Point mutations in a minibinder against a Candidatus Paracaedibacteraceae aldolase

The target is an aldolase from Candidatus Paracaedibacteraceae, possibly a single domain of it: MPTVHLTGSKEKIAEQRYANQEKHSFDINVKRDHTVGLWAAEIFGYDDEKAKRYAKEVIVADLEEPGDEDIIRKLIADFETHGISMTRQEIEKQLLLAEEKIKSQQ

The starting minibinder is: GDKEKEKKIEKIIKKIAIEYIALILEIIKDFLKEDGEDDEEFEKFLEKVEKKLYPRVKKYFKKFYEEILEEENQ

This is the structural model for those sequences.
């Protein structure tokens, strides 16, 4: 199986995607994280005030490292704390749906 | 020397990063802050955001400024 000969083209595509992600508006990511936080808070049964505070905690968690791993790990842990079964795939789906919704409102 | 130039560059990057973060925090406040929400608690949230953002924003502007310096040294 050939493994070697996408390096030039694929590396350039990955570098260009990374640069575009660096140019993505920070406010889109904040709005996305807030939306997903409110989604999770509703499932947790939080009232309005606690849901808003939780959504802010989700925003802060996403700022730890570049990429989405910190927010995904936080959401997985918080669903586990509430005894609610939630897959990584569903969390990733909610992040994507929220991001698409935010971009359509721009 | 080089140490004085480094101090000047670091001061400029810090100032730009602080000003950029201030704009971001105003956007966050306009989007998320509700009437009647405790100002002190909201400011503590903004302080957490600022602390997490500052090293990332500073790194971004340092990379940009180094590119300018490389062009000056051609």
């Amino acid at each position: 199986m050939p493994t070697v000969h996408l390096t030039g083209s694929k590396e350039k595509i990955a570098e260009q995607r990374y640069a575009n992600q660096e140019k993505h508006s920070f406010d889109i990511n904040v709005k996305r994280d807030h939306t997903v936080g409110l989604w999770a808070a509703e499932i947790f049964g939080y009232d309005d005030e606690k849901a808003k505070r939780y959504a802010k905690e989700v925003i802060v968690a996403d700022l730890e490292e570049p990429g989405d791993e910190d927010i995904i790990r936080k959401l997985i842990a918080d669903f586990e704390t509430h005894g609610i079964s939630m897959t990584r795939q569903e969390i990733e789906k909610q992040l994507l749906l929220a991001e698409e919704k935010i971009k359509s409102q721009q | 020397g080089d140490k004085e130039k480094e101090k000047k560059i670091e001061k400029i990057i810090k100032k730009i990063a602080i000003e950029y973060i201030a704009l971001i925090l105003e956007i966050i406040k306009d989007f998320l802050k509700e009437d009647g929400e405790d100002d002190e608690e909201f400011e503590k949230f903004l302080e957490k955001v600022e602390k997490k953002l500052y090293p990332r924003v500073k790194k971004y502007f340092k990379k940009f400024y180094e590119e300018i310096l490389e062009e000056e040294n051609q």

Nothing here is measured in a lab; the structures and outcomes are all computed predictions.

1. I24→K changes a residue in the binder's first helix that rests against target F26. The variant outperforms the starting design in silico and becomes the baseline. K24 still touches F26 and adds a salt bridge to target E22, while binder I27 also reaches F26. Lysine probably fits because its hydrocarbon stem can cover the ring while its charged tip meets the acid.

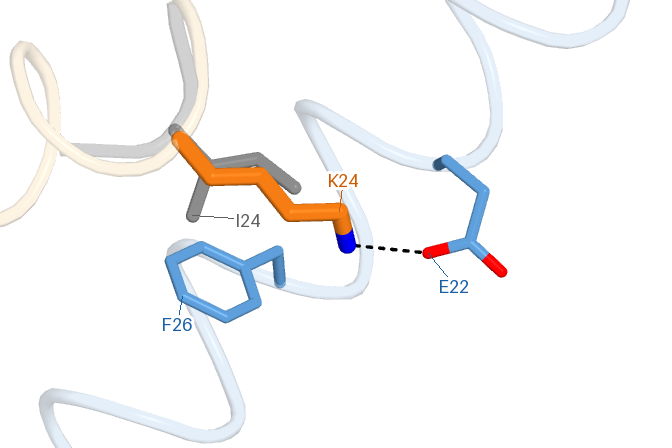
I24→K beside target E22 and F26, with the old side chain gray, the new one orange and target residues blue. Each close-up shows one of several predicted models, with close polar atoms joined by dashes; the discussion ignores those that don't recur across predictions.

2. F45→V sits in the second helix, where the phenylalanine lies against target K56 and V60. This variant is expected to be a far weaker binder than the baseline. No reliable bound arrangement emerges, so the reason is a guess: valine may be too short to fill the ring's space.

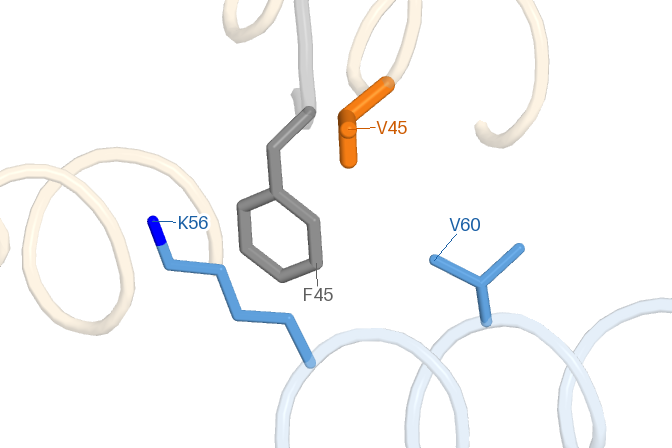
F45→V with target K56 and V60.

3. E72→H alters the end of the second helix, which makes no consistent target contact at this position. In silico it matches the baseline, and E72 stays. The histidine only grazes target L6 and K10, likely too lightly to matter. Elsewhere, binder I12 meets target E11, and binder K24 loses its bridge to target E22 with no net penalty.

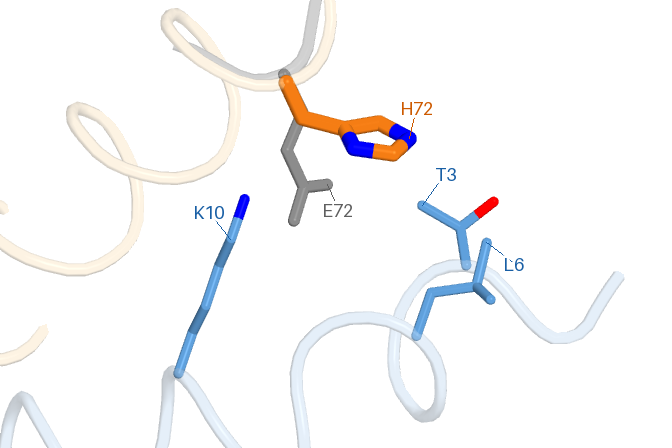
E72→H with target T3, L6 and K10.

4. E72→Q replaces the same unengaged glutamate with its neutral amide. Predicted binding is about unchanged, and the mutation is dropped. Q72 finds no lasting partner either, suggesting that charge here matters little.

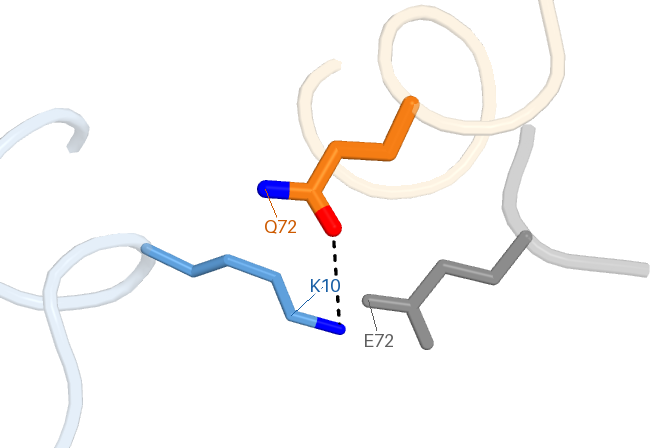
E72→Q with target K10.

5. F42→I removes a second-helix ring that leans on target K56. The variant performs on a par with the baseline in silico and is set aside. I42 has no stable contact, but the binder shifts and its L32 and E37 settle against K56, which may compensate.

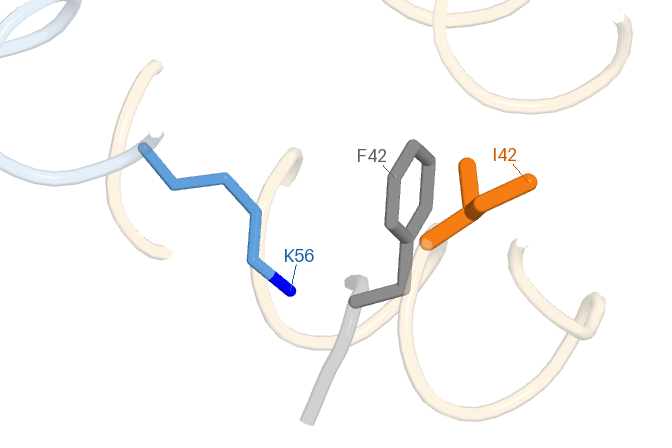
F42→I with target K56.

6. K48→H changes a second-helix lysine lying against target V60. The result underperforms the baseline in silico. H48 still touches V60, but the binder moves: its K24 trades target E22 for D27, and its I27 leaves target K23 and F26. A shorter, mostly neutral side chain may hold the original placement less well.

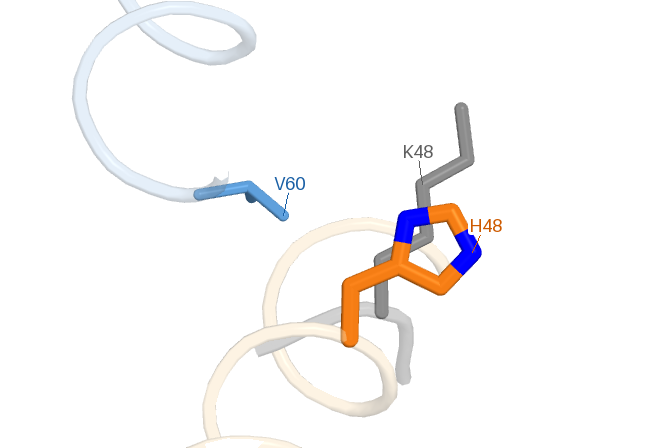
K48→H with target V60.

7. L32→M lies late in the first helix, where leucine contacts target H34. Expected binding is about the same, so the baseline keeps leucine. Methionine retains H34 and extends to target K56 and I59, while binder Y65 loses a hydrogen bond to target E15. Another sizeable hydrophobic residue seems acceptable, though its extra reach brings no net gain.

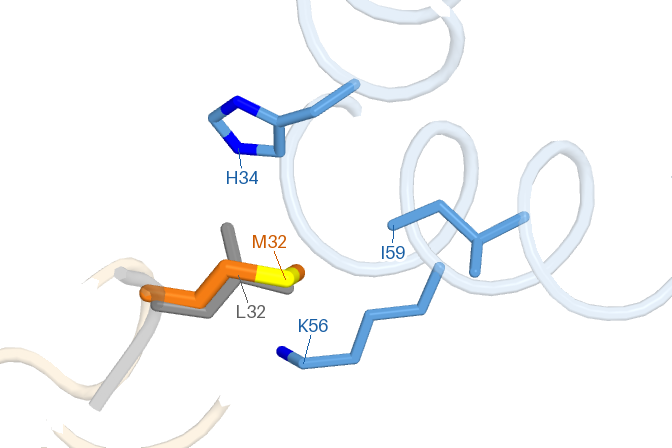
L32→M with target H34, K56 and I59.

8. L32→A cuts that leucine beside target H34 back to a methyl group. In silico the variant underperforms by a wide margin, and the binder cannot be placed with confidence. Since methionine is tolerated, lost hydrophobic bulk is a plausible cause.

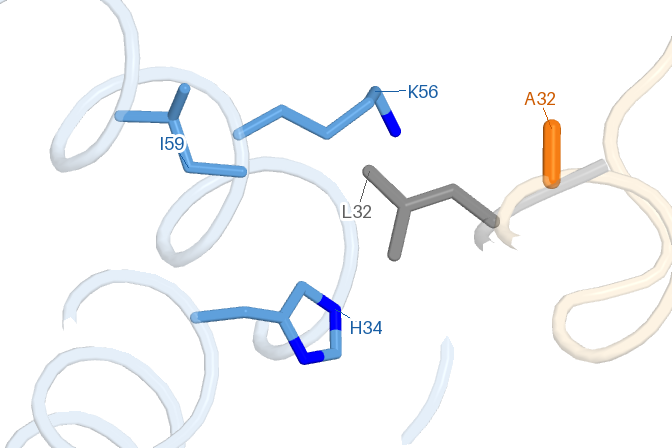
L32→A with target H34, K56 and I59.

9. K24→V replaces the first-helix lysine that pairs with target E22 and touches F26. A weaker binder than the baseline is expected. Valine keeps the F26 contact but cannot form a salt bridge, and binder I27 slips off F26. This resembles the original isoleucine and suggests that hydrophobic contact alone does less here.

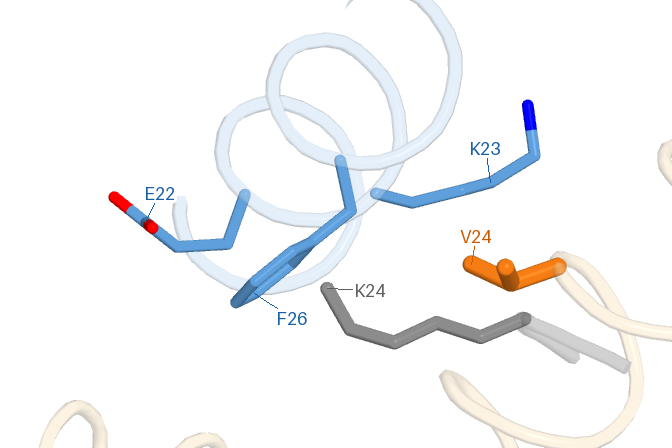
K24→V with target E22, K23 and F26.

10. L32→R puts a charged side chain where leucine meets target H34. The variant heavily underperforms the baseline in silico. R32 makes no persistent contact, and in the binder's loop D35 engages target H34 and K52 while E34 loses its salt bridge to K52. Size alone appears insufficient at position 32; the side chain probably needs to be nonpolar too.

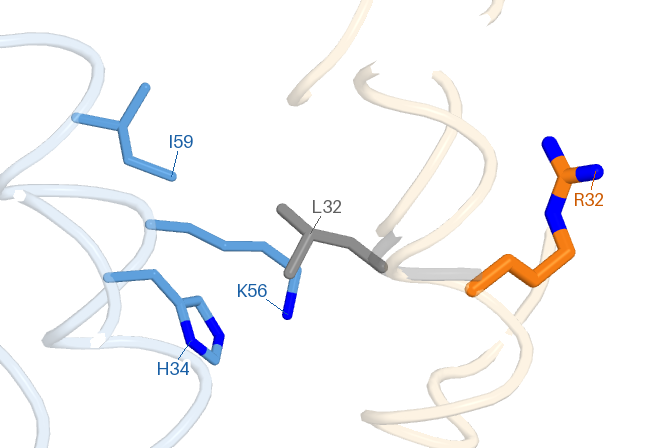
L32→R with target H34, K56 and I59.

11. F31→Y adds a hydroxyl to a first-helix ring nestled against target V30, K31 and H34. It comes out level with the baseline in silico and is not kept. Y31 retains only K31, but the binder shifts and its E41 gains a salt bridge to target R53, so gains may offset losses.

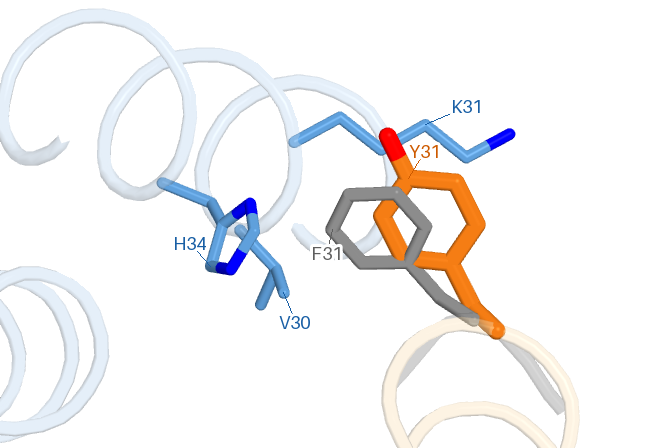
F31→Y with target V30, K31 and H34.

12. K48→R exchanges the lysine on target V60 for another basic residue. The variant is expected to bind about as well as the baseline, which stays in place. Arginine keeps V60 and adds a salt bridge to target E57 without evident benefit. Taken with the histidine result, this suggests that either long, positive side chain serves.

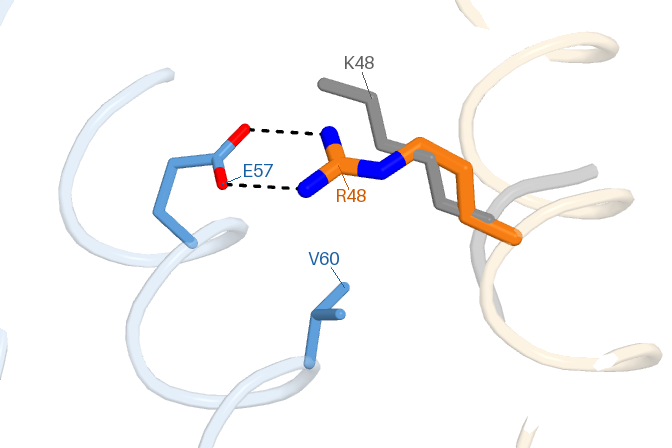
K48→R with target E57 and V60.

13. K5→L is near the start of the first helix, where the lysine has no regular target partner. Performance in silico is essentially unchanged, and K5 stays. Leucine does not engage the target either, so the position probably lies outside the interface.

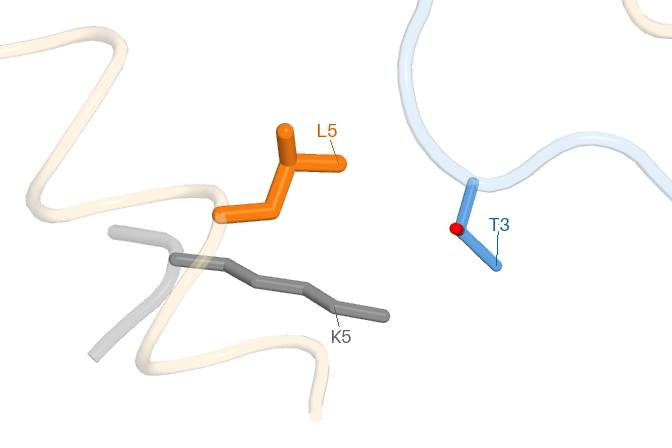
K5→L with target T3.

14. N73→K changes the binder's penultimate residue, which has no sustained contact with the target. The variant is predicted to be neither stronger nor weaker and is left behind. The lysine also goes unpartnered, which likely explains the lack of effect.

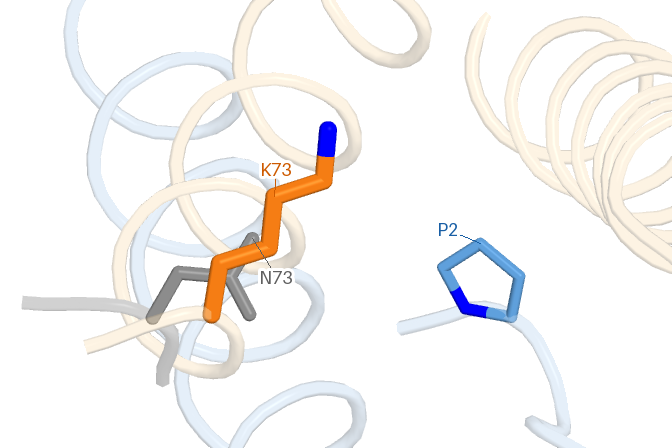
N73→K with target P2.

15. F61→T swaps a second-helix ring resting on target Y18 for a small polar side chain. This variant far outperforms the baseline in silico, so the baseline now carries I24→K + F61→T. T61 only brushes Y18, and binder Y60 loses its packing there. On the first helix, however, I16 now meets target H5, and E19 hydrogen-bonds to target T3 and H5. Removing the ring may let the binder settle against the target's N-terminal segment, though the contacts at position 61 alone do not explain the gain.

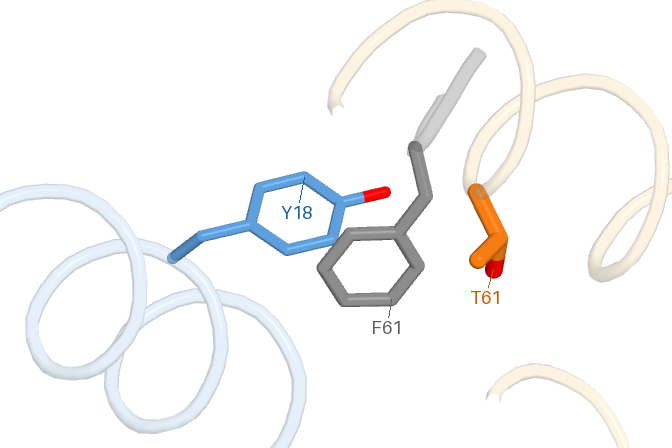
F61→T with target Y18.

16. K24→Q takes the charge off the residue that bridges to target E22 and lies on F26. It underperforms the updated baseline in silico. Glutamine keeps F26 but lacks the bridge, and binder E19 and R56 lose hydrogen bonds to target H5 and the E65 backbone, respectively. With isoleucine, valine and glutamine all trailing lysine, the positive charge probably helps, although other variants lose the E22 bridge at no clear cost.

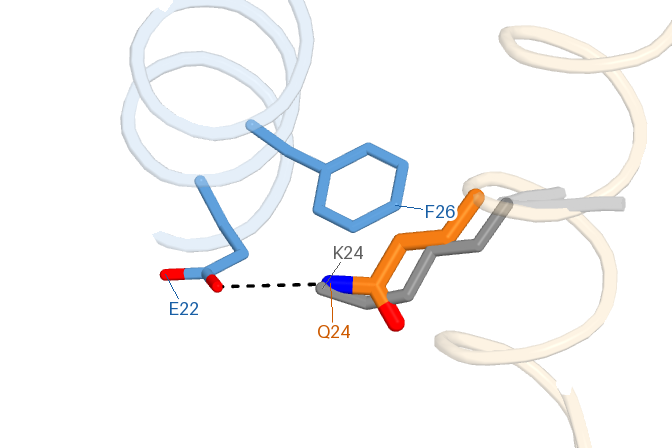
K24→Q with target E22 and F26.

17. Y65→F removes the hydroxyl from a second-helix tyrosine that touches target L6 and E15 and hydrogen-bonds to E15. The variant is expected to be a weaker binder, so tyrosine stays. The ring keeps both neighbors, but the hydrogen bond is gone, as is the one from binder E19 to target T3. The hydroxyl may help position this end of the interface.

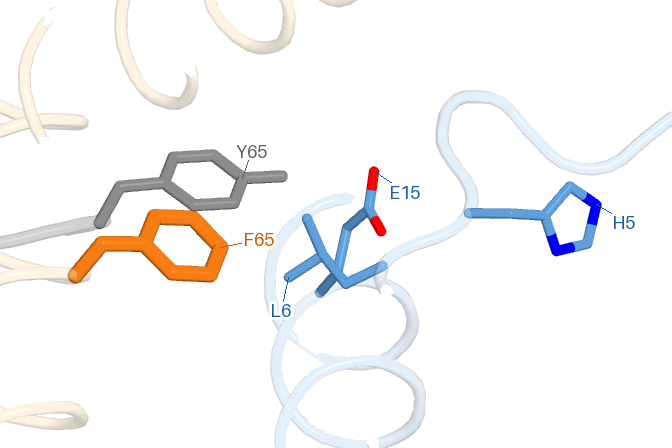
Y65→F with target H5, L6 and E15.

The best design overall is I24→K + F61→T, which far outperforms the start in silico and has a confidently predicted interface: GDKEKEKKIEKIIKKIAIEYIALKLEIIKDFLKEDGEDDEEFEKFLEKVEKKLYPRVKKYTKKFYEEILEEENQ

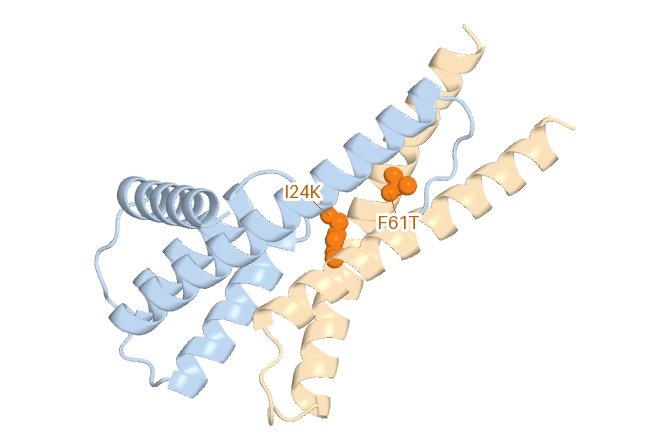
The whole final complex, with the target pale blue, the binder pale orange and the mutated K24 and T61 side chains as orange spheres.

For this target, the predictions favor a hydrophobic face spanning both binder helices. Binder I27, I28, F31, L32, F45, V49 and L53 cover the patch around target F26, V30, H34, V60 and L63. Position 32 does best with a sizeable nonpolar side chain such as leucine or methionine, and position 45 strongly prefers phenylalanine to valine. Tyrosine at 31 and isoleucine at 42 are tolerated. Around that face, the predictions favor lysine at 24 and lysine or arginine at 48. Binder E34, E37 and K52 pair with target K52, K56 and E64, respectively, though no variant mutates them.

Toward the target's N-terminus, binder I16, E19, Y20, F64, Y65 and I68 carry the modelled interface, with tyrosine favored at 65 and the small threonine over phenylalanine at 61. The changes predicted to hurt are alanine or arginine at 32, valine at 45, histidine at 48, the uncharged residues tried at 24, and loss of the hydroxyl at 65. The mutations tried near the binder's ends, at 5, 72 and 73, offer no predicted gain.